# Mutating a nanobody against phloem sap 13 kDa protein 1

The starting design is a 118-residue nanobody that sets its three CDR loops and part of its framework against phloem sap 13 kDa protein 1, from flowering plants. All structures and binding outcomes here are computed, with no experiment behind them.

Target: MGQLFSSPAADEGNSPVVAIHSENAWNDHWKSHKDSSKLMVIDFSASWCGPCRFIEPAFKAMAAKYTDVVFVKIDVDELSEVAQQWQVQAMPTFVLVKGGSEVGRVVGAKKDELEKKIEQLRA

Starting design: EVQLVESGGGLVQPGGSLTLSCAASGFGSRIISGAWYRQAPGKKRELVAGVFSPDSTKYMDSVKGRFTISRDNAKNSVYLQMNSLRAEDTAVYYCAAQGPFDPDKNYWGQGTLVTVSS

Predicted complex (target, then binder):
């Protein structure tokens, strides 16, 4: 069984999904990513977003499956200026980034489409 | 296209109550979640309250215990019950909503003015 089910993490703490709660934390994470060859997937979501809650288990499962990919979550009401910078207009929006550049985007809670893009772009 | 129409704004005295309503209409769409935002003059728009289900709501700190958000699936509507109103609650209130499979949009209303003044 293990402690994962009996030890609740901090926000998504047992998940390899990294939740970003401040602009400073985002800037630090972005600087780190730009020096990496890894794909990063940014989940832009909102606390009231129903489709975001629906897809969240699948997103966490993808993060556990694709350990060569960095998975990040940003609340658009918490980090509205970052969401505006990325032109997020609907939730969820998943932005796929590699080498400091957007290489793909999935708008909406589209599990299969997101996973296909991750498989295509992570190589 | 889905349209959101807010109603229920107006002038009210401090300590008073208002109910804001947001009805979604339009071809083929229904909402599954909703939120109310507000914008006072010279200030940024801010999230007031959000709802996905009766057990899944969020409120800004200054309105907790005074405001209640709810959603009525049968009427395709989102409501904000505002009690114990204060002058600082004066703003234009905007409804936002999301449908189950609209990948490109949050829907927004045009706004309804709430003025809290003696």
């Amino acid at each position: 069984m293990g402690q994962l089910f009996s030890s609740p993490a901090a926000d998504e703490g047992n998940s390899p999904v990294v939740a970003i709660h401040s602009e400073n934390a985002w800037n630090d994470h972005w600087k780190s990513h730009k020096d990496s060859s890894k794909l990063m997937v940014i989940d832009f979501s909102a606390s009231w977003c129903g489709p975001c809650r629906f897809i969240e288990p699948a997103f966490k499962a993808m993060a556990a499956k694709y350990t060569d990919v960095v998975f990040v979550k940003i609340d658009v009401d918490e980090l509205s200026e970052v969401a505006q910078q990325w032109q997020v207009q609907a939730m969820p929006t998943f932005v796929l980034v590699k080498g400091g550049s957007e290489v793909g985007r999935v708008v909406g809670a589209k599990k299969d489409e997101l996973e296909k893009k991750i498989e295509q772009l992570r190589a | 296209e889905v349209q959101l129409v807010e109603s229920g704004g107006g002038l009210v005295q401090p300590g008073g109550s208002l109910t804001l309503s947001c009805a979604a209409s339009g071809f083929g769409s229904r909402i599954i979640s909703g939120a109310w935002y507000r914008q006072a003059p010279g200030k940024k728009r801010e999230l007031v309250a959000g709802v996905f289900s009766p057990d899944s709501t969020k409120y800004m700190d200054s309105v907790k215990g005074r405001f209640t958000i709810s959603r009525d699936n049968a009427k395709n509507s989102v409501y904000l019950q505002m009690n114990s109103l204060r002058a600082e609650d004066t703003a234009v209130y905007y409804c936002a909503a999301q449908g189950p499979f609209d990948p490109d949009k949050n829907y927004w209303g045009q706004g309804t003015l709430v003025t809290v003044s003696s």

Numbering is sequential along each chain and follows no antibody scheme. Binder Ser33, Ala35, Ala96 and Gln98 surround target Trp48, while framework Tyr37 hydrogen-bonds to that tryptophan and to target Asp77. In CDR2, Phe52 and Ser56 meet target Arg53. Framework Lys44 forms a salt bridge with target Glu81.

## Trial 1: Ser33 to Lys, Pro103 to Leu

This pair is predicted to be severely damaging. CDR1 Ser33 lies against target Trp48 and hydrogen-bonds to its backbone, while CDR3 Pro103 only grazes target Gly108. The variant cannot be placed reliably. Lysine may be too long for the serine's niche, though neither mutation is tested alone.

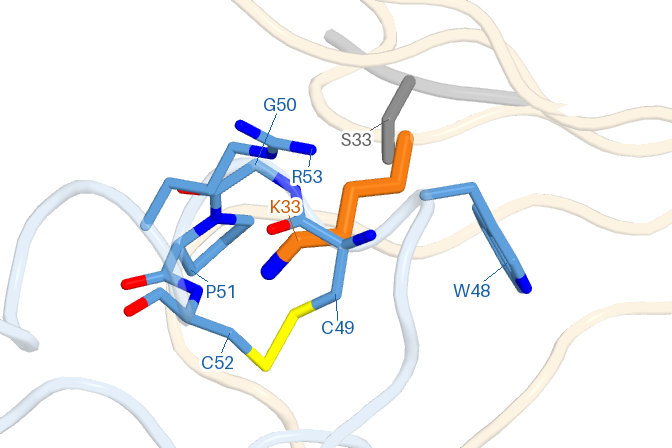
Ser33 to Lys, overlaid on the parent's pose near target Trp48, with the old side chain gray, the new one orange and target residues blue. Each close-up shows one of several predicted models, with close polar atoms joined by dashes; the text follows the consensus of the predictions, so the two can differ.

## Trial 2: Gly34 to Lys, Pro103 to Gly

With these mutations the modelled interaction gets weaker. CDR1 Gly34 and CDR3 Pro103 lightly touch target Trp48 and Gly108, respectively, and no dependable complex emerges once they change. Lysine could crowd CDR1, or glycine could loosen CDR3.

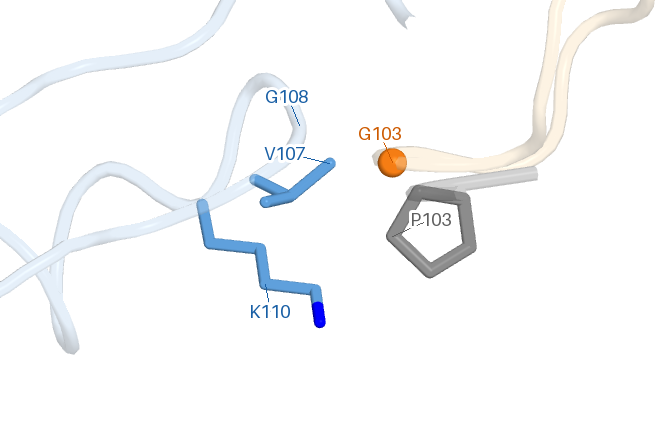
Pro103 to Gly near target Val107, Gly108 and Lys110.

## Trial 3: Phe52 to Ile

Isoleucine at this CDR2 position is predicted to strengthen binding, and the variant becomes the parent sequence. It keeps phenylalanine's contacts with target Gly50 and Arg53 and adds Trp48. In CDR3, Gln98 gains a hydrogen bond to the target's Gly50 backbone, while Asp104 and Asn106 settle against target Gly108 and Trp48. The smaller, branched side chain may allow a closer fit.

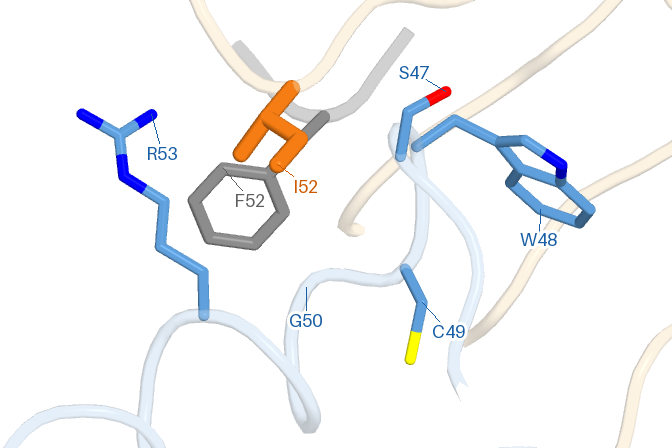
Phe52 to Ile beside target Trp48, Gly50 and Arg53.

## Trial 4: Ile32 to Leu, Gln98 to Leu

The two leucines are expected to hurt badly. In the parent sequence, CDR1 Ile32 rests on target Pro51, and CDR3 Gln98 hydrogen-bonds to the backbone of target Gly50 and Met91. A leucine side chain cannot make those bonds, which may explain why the variant finds no convincing position, although reshaping residue 32 could contribute.

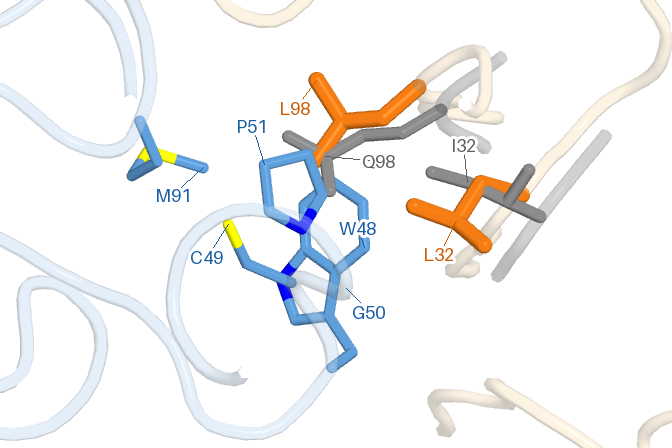
Gln98 to Leu and Ile32 to Leu, with target Trp48, Gly50, Pro51 and Met91.

## Trial 5: Ile52 to Trp, Pro103 to Trp

Tryptophan at both sites is predicted to diminish binding. Binder Trp52 trades target Gly50 for Ser47. Binder Trp103 leaves target Pro51 for Phe54 and Ala109, forming a backbone hydrogen bond with the latter. Binder Asn106 gains target Ala90, but Ser56 loses its bond to target Arg53, and binder Ile32 and Asp104 lose their packing. The large rings seem to displace more useful contacts than they supply.

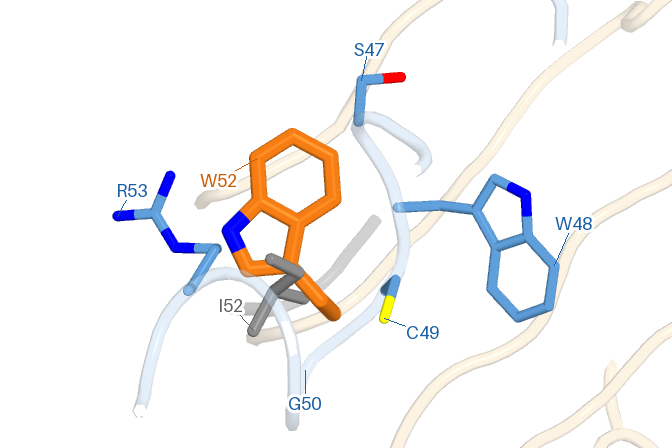
Ile52 to Trp among target Ser47, Trp48, Gly50 and Arg53.

## Trial 6: Gly34 to Ser, Ala97 to Tyr

The modelled interaction gets much weaker with this pair. Gly34 in CDR1 and Ala97 in CDR3 merely brush target Trp48, yet the variant has no trustworthy placement. Both adjoin residues that enclose the tryptophan, so added bulk may distort its pocket.

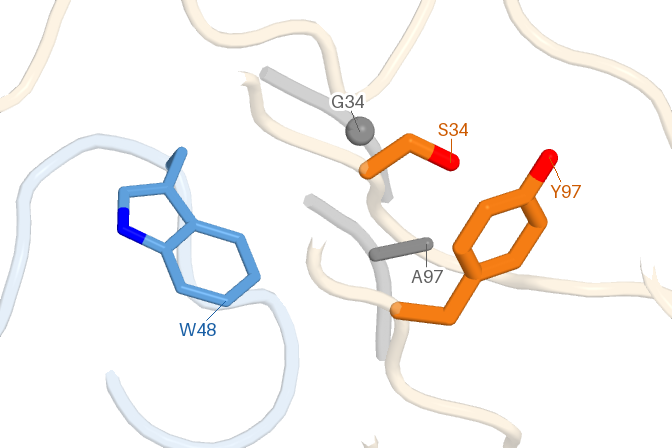
Gly34 to Ser and Ala97 to Tyr around target Trp48.

## Trial 7: Ser56 to Asp, Lys58 to Arg

These CDR2 mutations are predicted to weaken binding. Asp56 turns serine's hydrogen bond with target Arg53 into a salt bridge. Arg58 still lies against target Ser47 but brings its positive charge close to that same Arg53, and binder Pro103 slips off target Pro51. Repulsion may outweigh the new ion pair.

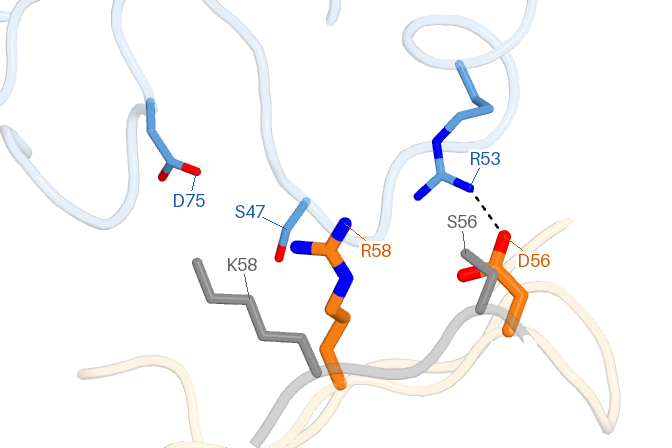
Lys58 to Arg and Ser56 to Asp near target Ser47, Arg53 and Asp75.

## Trial 8: Ser53 to Thr, Asp104 to Ala

This combination is predicted to be tolerated, with little net change, and the parent sequence stays. In CDR2, threonine loses serine's faint contact with target Arg53. In CDR3, alanine gives up aspartate's packing against target Gly108 and just skims Pro51 and Met91. Neither original side chain appears essential.

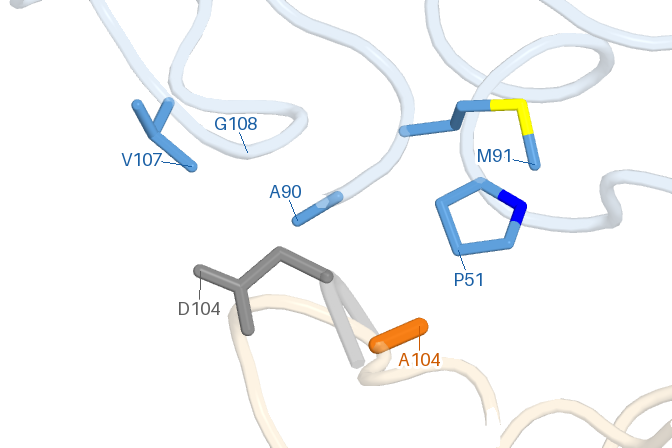
Asp104 to Ala with target Pro51, Met91 and Gly108.

## Trial 9: Ala35 to Phe

Phenylalanine here in CDR1 is predicted to be highly damaging. Alanine's methyl group sits directly against target Trp48, and replacing it leaves no reliable complex. The new ring probably takes space that the target's indole needs.

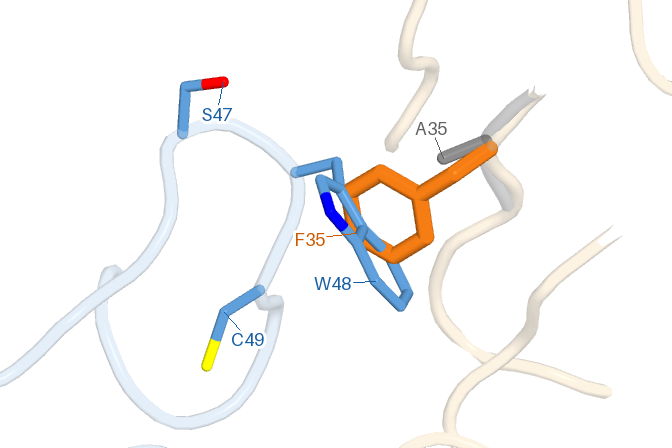
Ala35 to Phe, overlaid on the parent's pose beside target Ser47, Trp48 and Cys49.

## Trial 10: Ile52 to Trp, Ser53 to Tyr

These adjacent aromatics are expected to hurt greatly. Binder Ile52 fits against target Trp48, Gly50 and Arg53, with binder Ser53 at the fringe, whereas the variant's position is uncertain. Both Trp52 variants fall behind, suggesting limited room, though each carries another mutation.

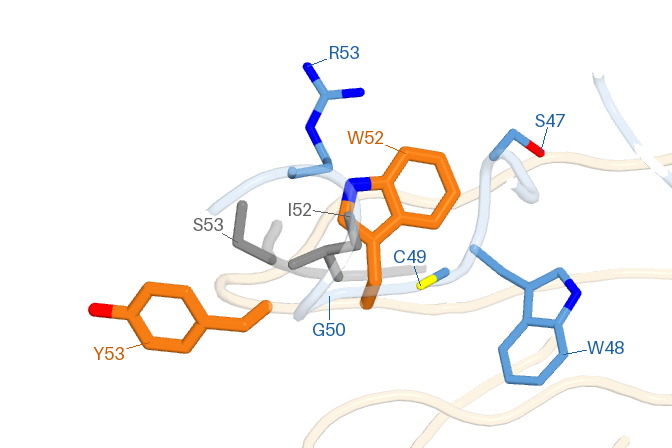
Ile52 to Trp and Ser53 to Tyr facing target Trp48, Gly50 and Arg53.

## Trial 11: Asp104 to Ala, Lys105 to Val

Together these CDR3 mutations are predicted to be advantageous, and both enter the parent sequence. Residue 104 exchanges contact with target Gly108 for a backbone-to-backbone hydrogen bond with Met91. Val105 grazes target Ala90, where lysine has no lasting contact. Since Ala104 brings no gain alongside Thr53, valine may be what sets up this bond, perhaps by favoring an extended backbone.

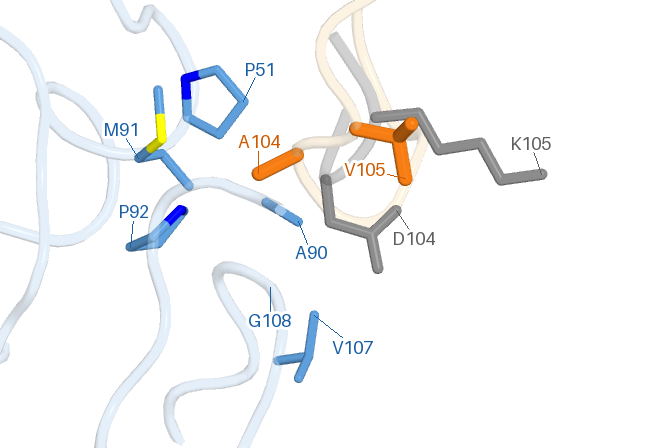
Asp104 to Ala and Lys105 to Val near target Ala90, Met91 and Gly108.

## Trial 12: Val51 to Ile, Gly99 to Ala

Predicted binding is essentially unchanged by this pair, which is not kept. CDR2 residue 51 only skims target Trp48 in either form, and CDR3 residue 99 makes no steady contact. The extra carbons seem to add nothing at the interface.

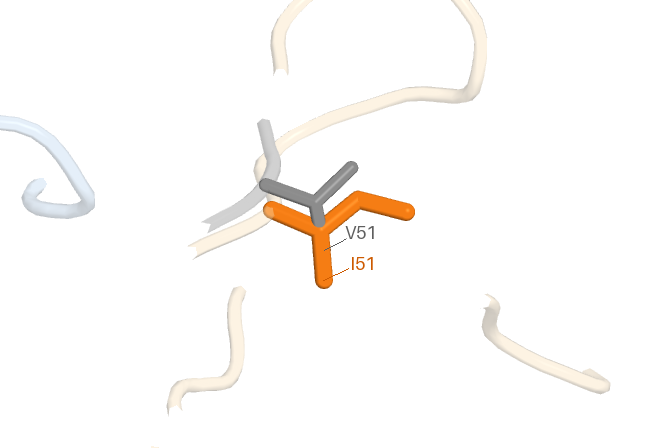
Val51 to Ile, with no target residue near enough to draw.

## Trial 13: Ser33 to Phe, Ser56 to Trp

Replacing both serines is predicted to diminish binding sharply. Their hydroxyl groups suit hydrogen bonding to the target's Trp48 backbone and to Arg53. The aromatic replacements lack those groups and demand far more room, either of which could explain the absence of a credible complex.

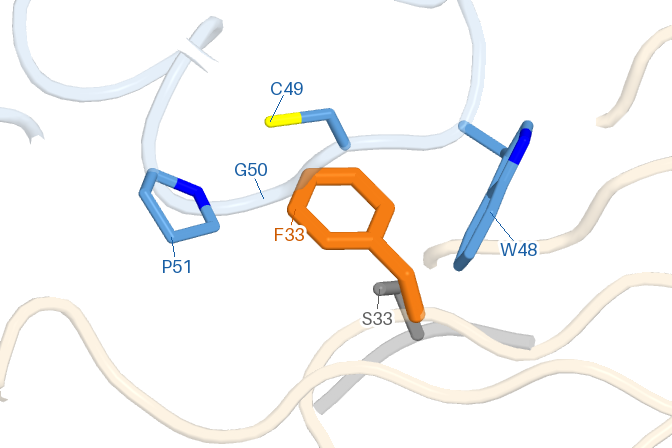
Ser33 to Phe, overlaid on the parent's pose near target Trp48 through Pro51.

## Trial 14: Ser56 to Asp, Asn106 to Ile

This pair is predicted to boost binding greatly, and both mutations join the parent sequence. Asp56 again replaces a hydrogen bond to target Arg53 with a salt bridge, now with binder Lys58 retained. In CDR3, Ile106 keeps asparagine's contact with target Met91 and also reaches Trp48. Charge pairing and nonpolar packing plausibly both contribute, but their shares are unknown.

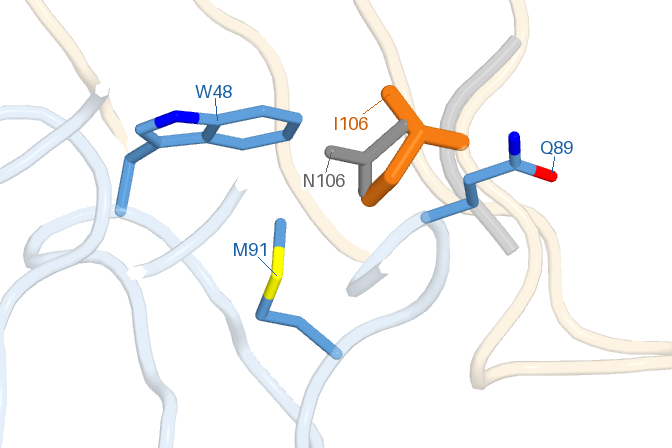
Asn106 to Ile beside target Trp48, Gln89 and Met91.

## Trial 15: Ala96 to Met, Ile106 to Tyr

With these larger CDR3 residues, the modelled interaction gets far weaker. Met96 touches target Trp48, as alanine does. Tyr106 leaves that tryptophan to lie along target Gln89, Ala90 and Met91, making a backbone hydrogen bond with Gln89. Binder Gln98 loses its bond to target Gly50, and Pro103 loses target Pro51, suggesting that bulk pushes the loop out of place.

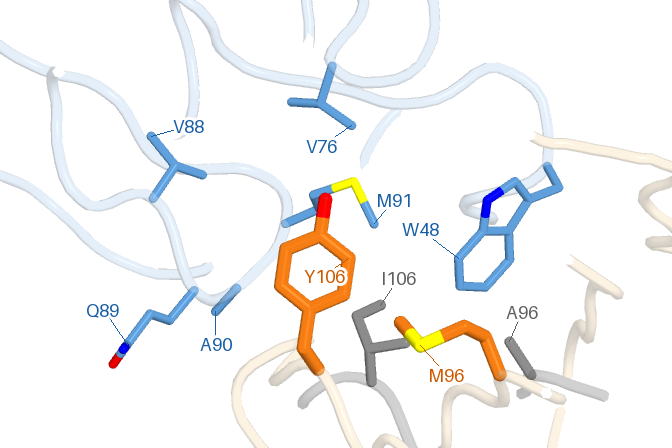
Ile106 to Tyr and Ala96 to Met with target Trp48, Gln89, Ala90 and Met91.

## Trial 16: Ser33 to Val, Asp56 to Trp

These substitutions are predicted to weaken binding severely, leaving no dependable placement. Valine's side chain cannot hydrogen-bond to the target's Trp48 backbone, and tryptophan cannot form a salt bridge with target Arg53. Either loss could be responsible.

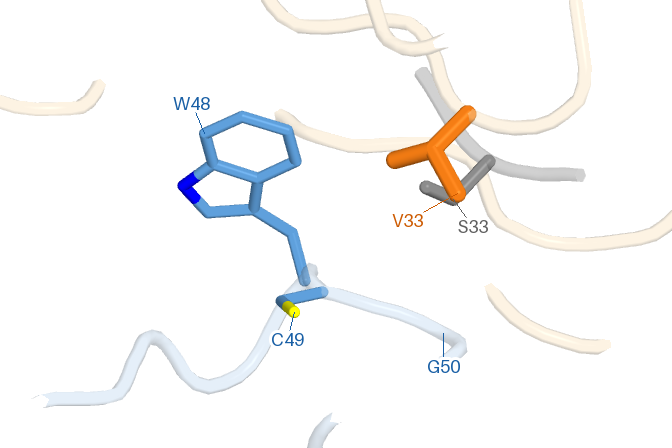
Ser33 to Val next to target Trp48, Cys49 and Gly50.

## The resulting design and what the target favors

The best design comes from trial 14 and is predicted to bind far better than the start, with a confidently modelled interface. It carries Phe52 to Ile, Ser56 to Asp, Asp104 to Ala, Lys105 to Val and Asn106 to Ile.

Final design: EVQLVESGGGLVQPGGSLTLSCAASGFGSRIISGAWYRQAPGKKRELVAGVISPDDTKYMDSVKGRFTISRDNAKNSVYLQMNSLRAEDTAVYYCAAQGPFDPAVIYWGQGTLVTVSS

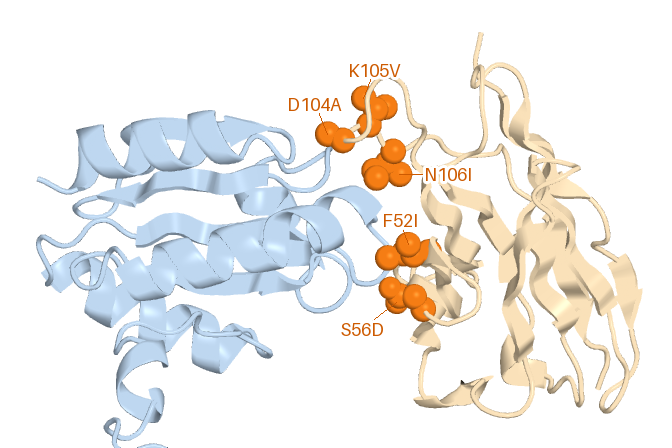
The whole final complex, with the target pale blue, the binder pale orange and side chains that differ from the start as orange spheres.

The predictions favor a snug pocket for target Trp48: small binder residues at Ser33, Ala35 and Ala96, with aliphatic Leu47, Ile52 and Ile106 around them. Polar anchors complete the site, with binder Tyr37 bonding to target Trp48 and Asp77, Gln98 to the target's Gly50 and Met91 backbone, and Lys44 pairing with target Glu81. They also favor an acidic residue 56 opposite target Arg53, and an uncharged Ala104 and Val105 segment that bonds through its backbone to target Met91.

They disfavor bulk at binder position 35 and, on the evidence of paired mutations, larger residues at 33, 34, 96 and 97, aromatics at 52, 56 and 106, leucine at 98 and arginine at 58. New contacts are expected to help most when they leave the pocket and its hydrogen bonds intact.